The target is exosome complex component CSL4.

Target sequence: MAPPARYCIPGERLCSTEEATAGSGTYTRHGFIFSSLAGCLERKNEDNELPVVSVVRDSESQLLPNVGAVVTCKVCSINSRFAKVHILYVGSTPLKSTFRGTIRREDIRATEKDKVEVYKSFRPSDIVLAKVISLGDAQSNYLLSTAENELGVVVARSEAGVQMVPISWCEMQCPRTHTKEFRKVARVQPQFLQT

Starting antibody Fv: VH: EVTLKESGPALVKPTQTLTLTCTFSGFSLSNNQDAIGWIRQPPGKALEWLANINDNDVKLYNPSLKNRLTISKDTSKNQVVLTMTNMDPVDTATYYCARHYIFWLDVWGQGTMVTVSS VL: DIQMTQSPSSLSASVGDRVTITCLASEDTFDFLAWYQQKPGKAPKLLIYAAAILQSGVPSRFSGSGSGTDYTLTISSLQPEDFATYYCQQHGIGNLTFGGGTKVEIK

Predicted structure:
């Protein structure tokens, strides 16, 4: 049974520069090597040279959308059957790259599904909160739902190009022209639902 | 009411390690929509983002400072801790913690001034 | 990382003036851009999120506009309490990035 790896804390003195060379996750001061990070000590032996010591923090999990996650999306395109979106956030964390998703007409609302129209729910460039219901095929097209009342449009611009204010669960209003537009509005943003 | 307060030393000597604590109330990092970030501002200079941590322990670091930063949390105490090693006089700044709600920084702490000098 | 270039770095204006501050991103921010106001000795305060939405309690003389890589904060009629430093920030892709700031001073 091998002994556990040495865990280092930030600022901990590790060894002399006469015993090792400073690698990543370390710094040198006054002839000594110190840990820059919280992490595990690694020693890399070199032929005919001092070993290199490094401190490596734990591998960070790659953040990906998973089933049940709430995501923030921007609508790319719509048609009568679905909305295509880019996924930008998982919860409160921005993704390092964008992912693609689809909100199907049947996944827009929990009730009166036969009366749902995609054109009355989303428009291109809307910002939408949604929940992942399937990872899609080969992680290339996540399936998303806005059926819960807390999900739906959080940011939308009017046809005049002005940010709209929510006035109900299904309508937003341009403050400049006073024109109303249909959207599936998220209730998680109370200022969007009050006038 | 959502509040955040930074605490830590006002004076640090060069090469020492800085440890800052953000204590927050009025929300919990257990709701999957919140994160805590650290931002600093040298006197007379621009804001600089340092690091973020969310309820799932996902951590993001400013790439230029990544080798010196460690962020962690203690959800039982409603605290987030930032550690920055090998401090230098150029790191003299006001350090803020702030809440990242959904996709913006909506509540900021008052900030704590940290001076690095001999 | 997305670089945020903010201009001008400072400006002088009189009460009642229309003030415009610009922020250029090196890549599309998908409108995930915020504006903050900071008065001397105080923490920053969120003014605008998602490029154009006013935070609760922010006066209507503030507005945000733009898309893609080009964003603008406008103060339609400058008030005495608006003399401050303004920062943009992208908050939608990877690491969070602030602009360099714009100091608005009394002329």
């Amino acid at each position: 049974m091998a002994p556990p790896a040495r865990y280092c804390i930030p600022g901990e003195r590790l060894c002399s520069t006469e015993e090792a060379t400073a690698g990543s996750g370390t710094y040198t001061r006054h002839g000594f090597i110190f840990s820059s990070l919280a992490g595990c000590l690694e020693r890399k032996n070199e032929d005919n040279e001092l070993p290199v010591v490094s401190v490596v923090r734990d591998s960070e999990s790659q953040l990906l959308p998973n089933v049940g996650a709430v995501v923030t999306c921007k609508v790319c395109s719509i048609n009568s059957r679905f909305a295509k979106v880019h996924i930008l956030y998982v919860g409160s964390t921005p993704l390092k790259s964008t992912f693609r998703g689809t909100i199907r007409r049947e996944d827009i609302r929990a009730t009166e599904k036969d009366k749902v129209e995609v054109y009355k729910s989303f428009r291109p460039s809307d910002i939408v909160l949604a929940k992942v219901i399937s990872l899609g095929d080969a992680q290339s097209n996540y399936l998303l739902s806005t059926a819960e009342n807390e999900l739906g449009v959080v940011v939308a611009r009017s046809e005049a190009g002005v940010q709209m204010v929510p006035i109900s669960w299904c309508e937003m209003q341009c403050p400049r022209t006073h024109t109303k537009e249909f959207r599936k509005v998220a209730r998680v943003q109370p200022q969007f639902l009050q006038t | 009411e959502v509040t955040l307060k930074e605490s830590g030393p006002a004076l640090v000597k060069p090469t020492q390690t800085l440890t800052l604590t953000c204590t927050f109330s009025g929300f919990s990092l257990s709701n999957n929509q919140d994160a805590i970030g650290w931002i600093r501002q040298p006197p007379g200079k621009a804001l600089e983002w340092l690091a973020n941590i969310n309820d799932n322990d996902v951590k993001l670091y400013n790439p230029s400072l990544k080798n010196r930063l460690t962020i962690s949390k203690d959800t039982s105490k409603n605290q987030v801790v930032l550690t920055m090693t090998n401090m230098d006089p150029v790191d003299t700044a006001t350090y803020y913690c702030a809440r990242h709600y959904i996709f913006w920084l909506d509540v900021w702490g008052q900030g704590t001034m940290v001076t690095v000098s001999s | 990382d997305i670089q945020m270039t903010q201009s001008p770095s400072s400006l002088s204006a009189s009460v009642g003036d229309r003030v415009t501050i610009t922020c250029l991103a090196s890549e599309d921010t998908f409108d995930f851009l915020a504006w903050y106001q900071q008065k001397p000795g105080k923490a920053p305060k969120l003014l605008i999120y998602a490029a154009a939405i006013l935070q609760s309690g922010v006066p209507s003389r503030f507005s945000g506009s733009g898309s893609g890589t080009d964003y603008t904060l406008t103060i339609s009629s400058l008030q005495p309490e608006d003399f401050a430093t303004y920062y943009c920030q992208q908050h939608g892709i990877g690491n969070l990035t602030f602009g360099g700031g714009t100091k608005v001073e009394i002329k």

Every structure and every effect on binding described here comes from computation, not from an experiment.

What happens when H:Val58, in CDR-H2, is mutated to Ile? (H: and L: mark the heavy and light chains, each numbered sequentially; unprefixed residues are the target's.) The starting design cannot be placed reliably on CSL4, so the valine's contacts are unknown.

Result: The mutation is predicted to be harmless, with no real gain. The mutant's placement is also uncertain, and the starting design remains the current lead.

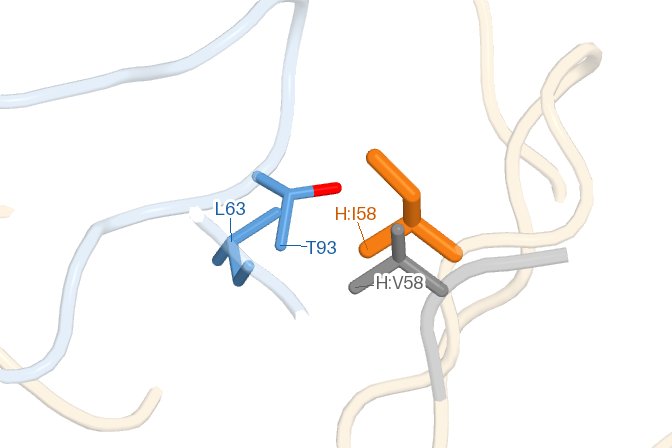
H:Val58 to Ile, with the old side chain in gray, the new one in orange, and target residues Leu63 and Thr93 in blue. The close-ups each come from a single predicted structure, whose polar contacts are dashed; the text goes by what most predictions agree on, which may be fewer bonds.

What about L:Ala50 to Trp in CDR-L2, together with L:Gly94 to Arg in CDR-L3? Neither small residue can be assigned any contacts.

Result: The pair is predicted to be helpful, and this mutant becomes the current lead, now with a defined pose. L:Trp50 rests on Ile127, Val154 and Val155, and its backbone hydrogen-bonds to Gln163, while L:Arg94 only grazes Pro94. A large ring covering a hydrophobic patch is the likelier explanation, though neither mutation is tested alone.

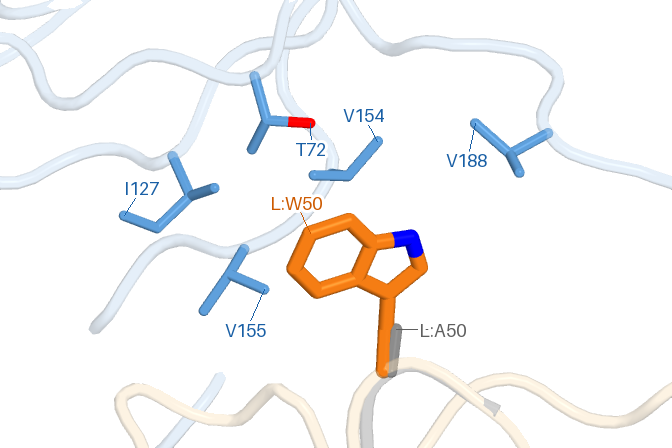
L:Ala50 to Trp near Ile127, Val154 and Val155, with the old binder laid onto the new pose.

How does a mutant combining H:Tyr61 to Gln, H:Arg99 to Leu, H:Phe103 to His and L:Ser56 to Trp fare? H:Tyr61 lies against Arg57 and hydrogen-bonds to it, and H:Phe103 contacts Thr72, Tyr89 and Ser92. H:Arg99 has no consistent target partner, and L:Ser56 just brushes Pro190.

Result: This combination is predicted to be very harmful and is dropped. No reliable pose remains. Replacing two aromatic contact residues may be responsible, but the four mutations cannot be separated.

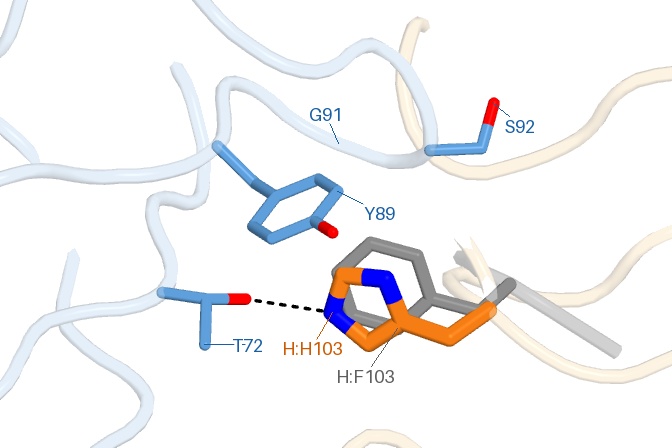
H:Phe103 to His, shown with Thr72, Tyr89, Gly91 and Ser92.

What does H:Phe103 to Met do on its own? This CDR-H3 phenylalanine sits against Thr72, Tyr89 and Ser92.

Result: Methionine is predicted to be helpful and joins the current lead. It keeps Thr72 and Tyr89 but gives up Ser92, and the backbone hydrogen bond from H:Ile102 to Ser92 also disappears. These losses do not explain the gain; perhaps a flexible nonpolar chain fits here more easily than a rigid ring.

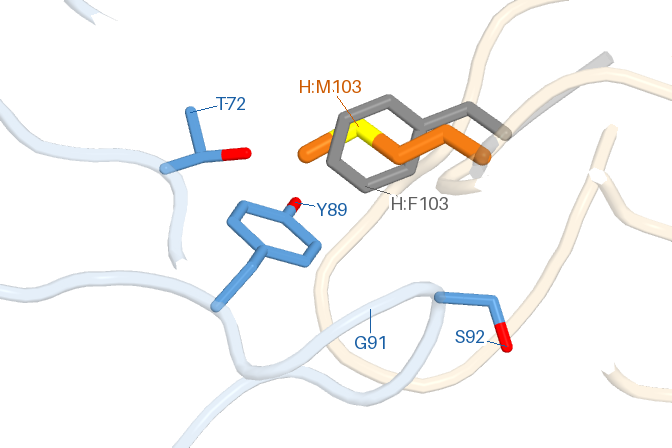
H:Phe103 to Met beside Thr72, Tyr89, Gly91 and Ser92.

What comes of pairing H:Val58 to Ile with L:Ile53 to Tyr? The valine now touches Leu63, and the CDR-L2 isoleucine touches Val154.

Result: Together they are predicted to be harmless but no better, so neither is kept. H:Ile58 still meets Leu63. L:Tyr53 hydrogen-bonds to the Val154 backbone and covers Val154, Pro166 and Val188, while L:Phe32 reaches Leu88 and L:Tyr49 bonds to Gln189. The contacts do not reveal why this larger footprint brings no advantage.

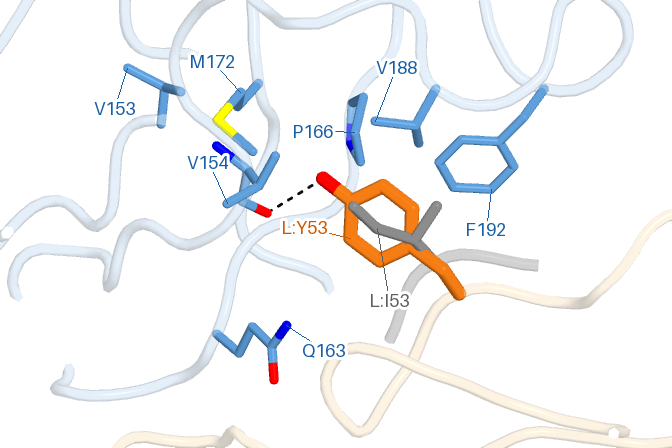
L:Ile53 to Tyr among target residues including Val154, Pro166 and Val188.

What if L:Ala52 is mutated to Leu? This CDR-L2 alanine makes only glancing contact with Gln163, Met164 and Val165.

Result: The mutation is predicted to be harmful, and alanine stays. Leucine presses against Gln163, and contacts shift elsewhere. New ones form with Ser92, Pro94 and Leu88, but H:Gln33 leaves Val70, H:His100 leaves Ser92 and H:Met103 leaves Thr72. In this background, the added bulk may nudge the antibody into a poorer fit.

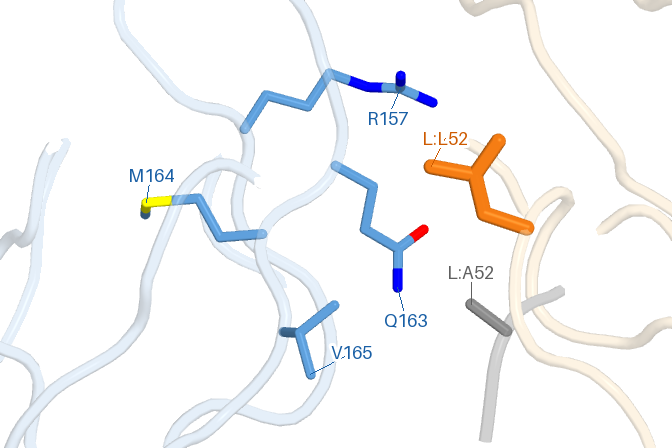
L:Ala52 to Leu, with Arg157, Gln163, Met164 and Val165.

How does the interface respond to L:Leu54 to Gln? The leucine, also in CDR-L2, hydrogen-bonds to Gln189 through its backbone.

Result: Glutamine is predicted to be harmless, and the current lead is unchanged. The same bond forms, probably because a backbone contact asks little of the side chain.

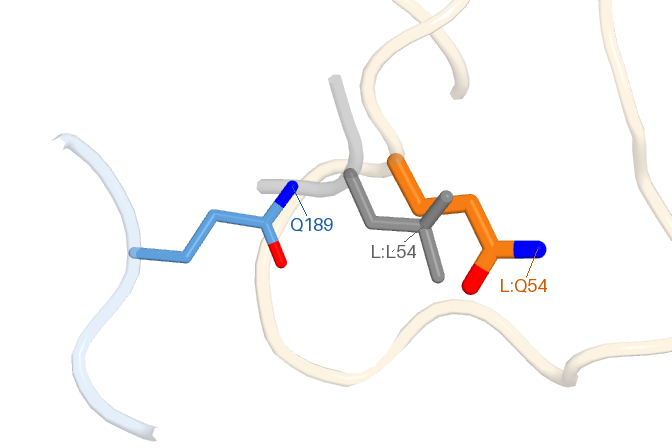
L:Leu54 to Gln next to Gln189.

What is the joint effect of H:Val58 to Thr, H:Lys59 to Val, H:Tyr61 to Phe and L:His91 to Arg? In CDR-H2, H:Val58 touches Leu63, H:Lys59 skims Glu60 and H:Tyr61 bonds to and rests on Arg57. In CDR-L3, L:His91 lies against Tyr89, bonds to it through its own backbone, and also hydrogen-bonds to the Ser92 backbone.

Result: The set is predicted to be strongly harmful, leaving no dependable pose, and is discarded. Phenylalanine lacks tyrosine's hydroxyl, and arginine may be too long for the histidine's site, but no single mutation can be blamed.

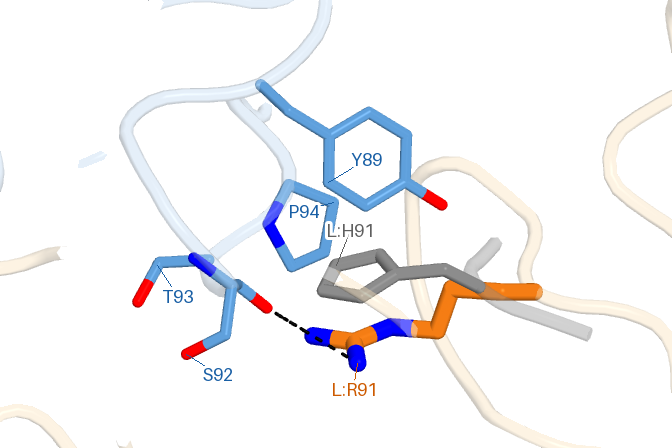
L:His91 to Arg, shown with Tyr89, Ser92, Thr93 and Pro94.

What follows from L:Gly92 to Ile? This CDR-L3 glycine lightly touches Tyr89 and Pro94.

Result: This one mutation is predicted to be very harmful, so glycine stays. The mutant can no longer be placed with confidence. A branched side chain may not fit so near Tyr89, or the loop may need a backbone shape that glycine adopts more readily.

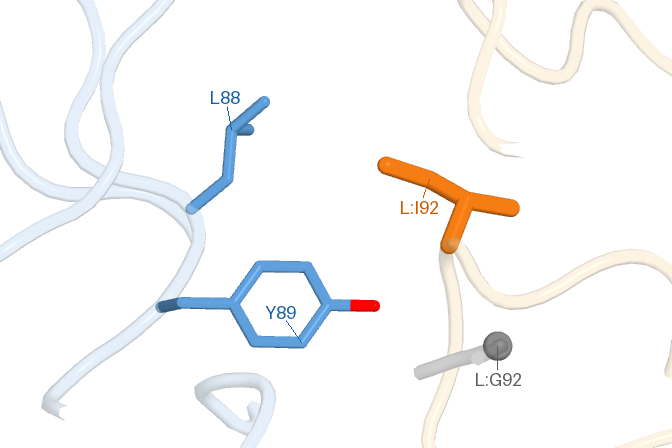
L:Gly92 to Ile near Leu88 and Tyr89.

How about L:Ala51 to Asn? The alanine, in CDR-L2, only just reaches Gln163.

Result: Asparagine is predicted to be helpful and is carried forward. It nestles against Gln163 and hydrogen-bonds to it, a pairing of amides that plausibly explains the gain. Elsewhere, the backbones of H:Asn32 and Val70 form a hydrogen bond, while L:Ser67 loses its bond to Arg157 and L:Ile93 lets go of Pro94.

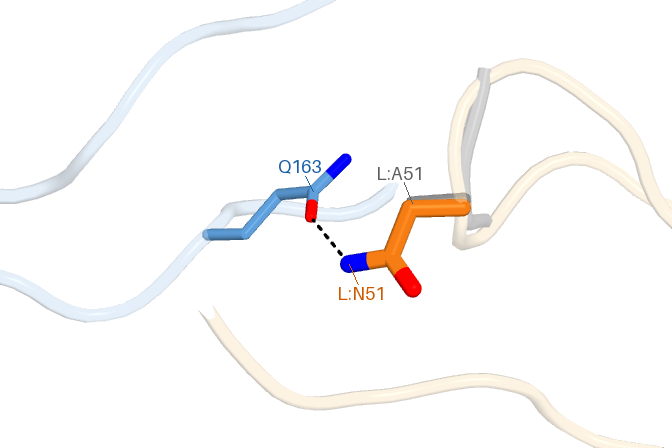
L:Ala51 to Asn beside Gln163.

What does H:Asp34 to Gly change? This CDR-H1 aspartate has no lasting contact with the target.

Result: Removing the side chain is predicted to be harmless, without earning a place in the current lead. Glycine has no regular partner either. The bond between H:Asn32 and Val70 vanishes, which suggests that it contributes little.

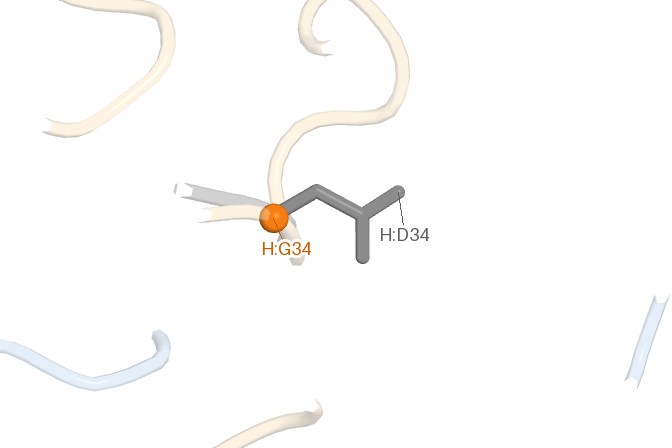
H:Asp34 to Gly, with no target residue close enough to draw.

How does L:Ile53 to Tyr fare alone, with L:Asn51 in place? The isoleucine still rests on Val154.

Result: Again the mutation is predicted to be harmless, and it is not kept. Tyrosine bonds to the Val154 backbone and spreads over Val154, Pro166, Val188 and Phe192. L:His91 gains Pro94, and H:Asn32 loses its bond to Val70. Extra contacts alone do not guarantee stronger predicted binding.

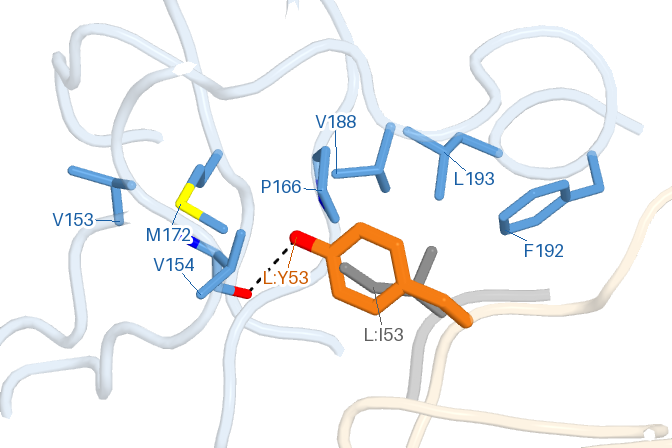
L:Ile53 to Tyr, with neighbors including Val154, Pro166, Val188 and Phe192.

What happens with H:Asp34 to Gly, H:Leu60 to Ile, L:Phe30 to Ile and L:Leu96 to Gln in one mutant? H:Leu60, in CDR-H2, brushes Ser92 and Pro94; the others make no consistent target contact.

Result: The group is predicted to be helpful, and all four enter the current lead. H:Ile60 settles against Thr93, L:Ile30 grazes Leu88, and H:Gly34 and L:Gln96 have no steady partners. The H:Asn32 bond to Val70 is lost. Closer packing at Thr93 may contribute, as may changes in loop shape, but the credit belongs to the set.

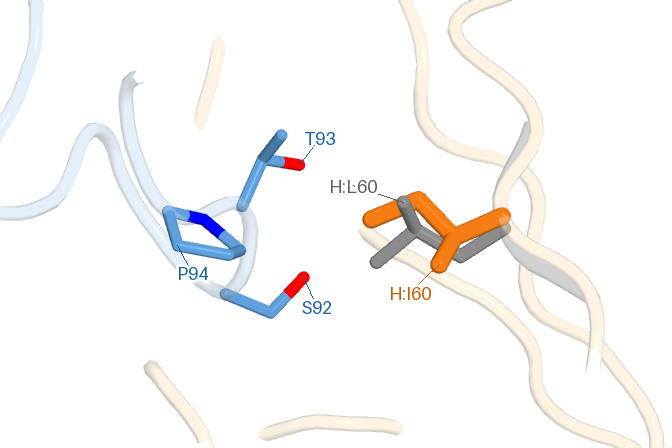
H:Leu60 to Ile alongside Ser92, Thr93 and Pro94.

What about combining H:Asn56 to Lys, L:Asp31 to Gly, L:Ala52 to Leu and L:Ile53 to Tyr? In the current lead, H:Asn56 skims Leu63, L:Asp31 in CDR-L1 forms a salt bridge with Arg157, L:Ala52 sits against Gln163, and L:Ile53 only grazes Val154.

Result: These mutations are predicted to be helpful together, and all are kept. H:Lys56 lies on Leu63, and L:Leu52 on Gln163 and Val165. L:Tyr53 again bonds to the Val154 backbone and covers Val154, Pro166, Val188 and Phe192. L:Gly31 merely brushes Val155, but L:Asp28 takes over the salt bridge. H:Val58 gains Thr93 and H:Ile60 gains Pro94, while L:Trp50 leaves Thr72, H:Thr85 leaves Tyr27 and H:Asn86 loses its bond to Arg29.

Tried singly in earlier leads, L:Leu52 is predicted to be harmful and L:Tyr53 harmless. Their effects may depend on their neighbors, or the other two mutations may supply the gain.

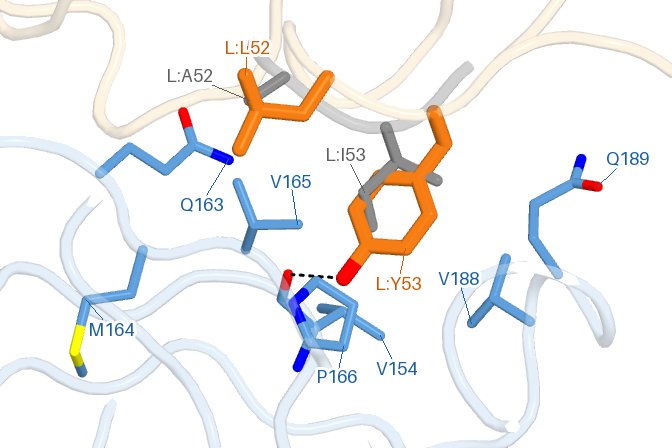
L:Ile53 to Tyr and L:Ala52 to Leu near Val154, Gln163, Val165, Pro166 and Val188.

What does H:Val58 to Ile do in this setting? The valine now contacts both Leu63 and Thr93.

Result: Isoleucine is predicted to be harmless, and valine stays. The partners are the same, so the extra carbon seems to be tolerated without finding anything new.

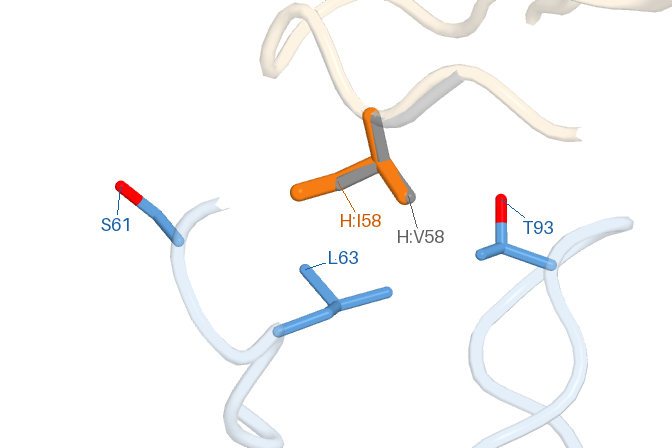
H:Val58 to Ile, with Ser61, Leu63 and Thr93.

What if H:His100 is mutated to Lys? This CDR-H3 histidine leans on Ser92.

Result: The swap is predicted to be harmless, and the current lead stands. H:Lys100 hydrogen-bonds to Ser92 through its backbone, and H:Ile102 trades its bond to the Ser92 backbone for another to the same residue. H:Gln33 loses Val70 and L:Phe32 loses Tyr89, so gains and losses may roughly cancel.

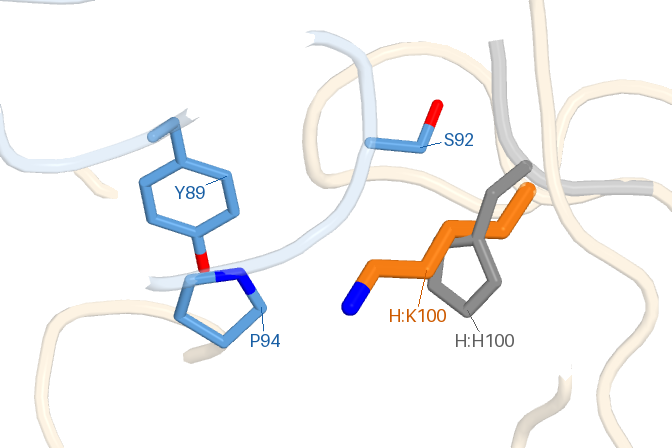
H:His100 to Lys near Tyr89, Ser92 and Pro94.

The best design overall is the mutant that introduces H:Lys56, L:Gly31, L:Leu52 and L:Tyr53. It also inherits H:Gly34, H:Ile60, H:Met103, L:Ile30, L:Trp50, L:Asn51, L:Arg94 and L:Gln96. Its interface is confidently modelled, and it is predicted to be far better than the start.

Final sequence: VH: EVTLKESGPALVKPTQTLTLTCTFSGFSLSNNQGAIGWIRQPPGKALEWLANINDKDVKIYNPSLKNRLTISKDTSKNQVVLTMTNMDPVDTATYYCARHYIMWLDVWGQGTMVTVSS VL: DIQMTQSPSSLSASVGDRVTITCLASEDTIGFLAWYQQKPGKAPKLLIYWNLYLQSGVPSRFSGSGSGTDYTLTISSLQPEDFATYYCQQHGIRNQTFGGGTKVEIK

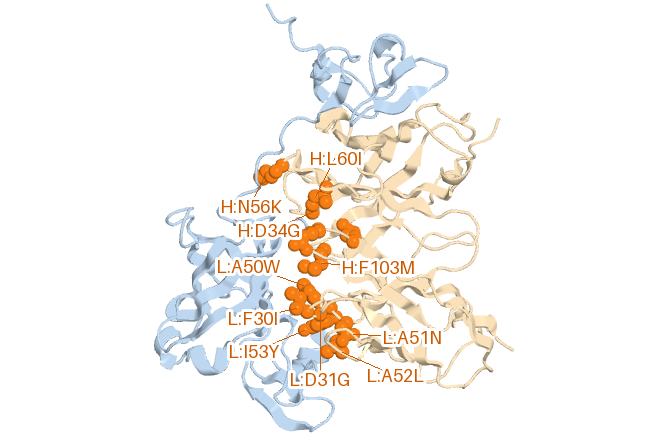
The whole final complex, with the target in pale blue, the binder in pale orange, and side chains that differ from the start as orange spheres.

For CSL4, the predictions favor a CDR-L2 that mixes hydrophobic cover with well-placed polar groups. That means a large aromatic at L:50 over Leu129, Val154, Val155 and Val188, and a small amide at L:51 facing Gln163. L:Leu52 and L:Tyr53 extend this surface, though neither helps alone. A CDR-L1 aspartate, at L:28 or L:31, pairs with Arg157.

Around the target stretch from Tyr89 to Pro94, they favor flexible, nonpolar methionine at H:103 and glycine at L:92, with L:His91 on Tyr89 and the H:Ile102 backbone on Ser92. In CDR-H2, branched nonpolar residues at H:58 and H:60 meet Leu63, Thr93 and Pro94, and H:Tyr61 holds Arg57. Heavy-chain framework threonines also touch Pro10, Arg29, Ser36 and Ala38, though their importance is untested.

The predictions argue against a bulky residue at L:92 and against enlarging L:52 in isolation. They also suggest caution in replacing H:Tyr61 or L:His91, although that evidence comes only from mutants with several mutations.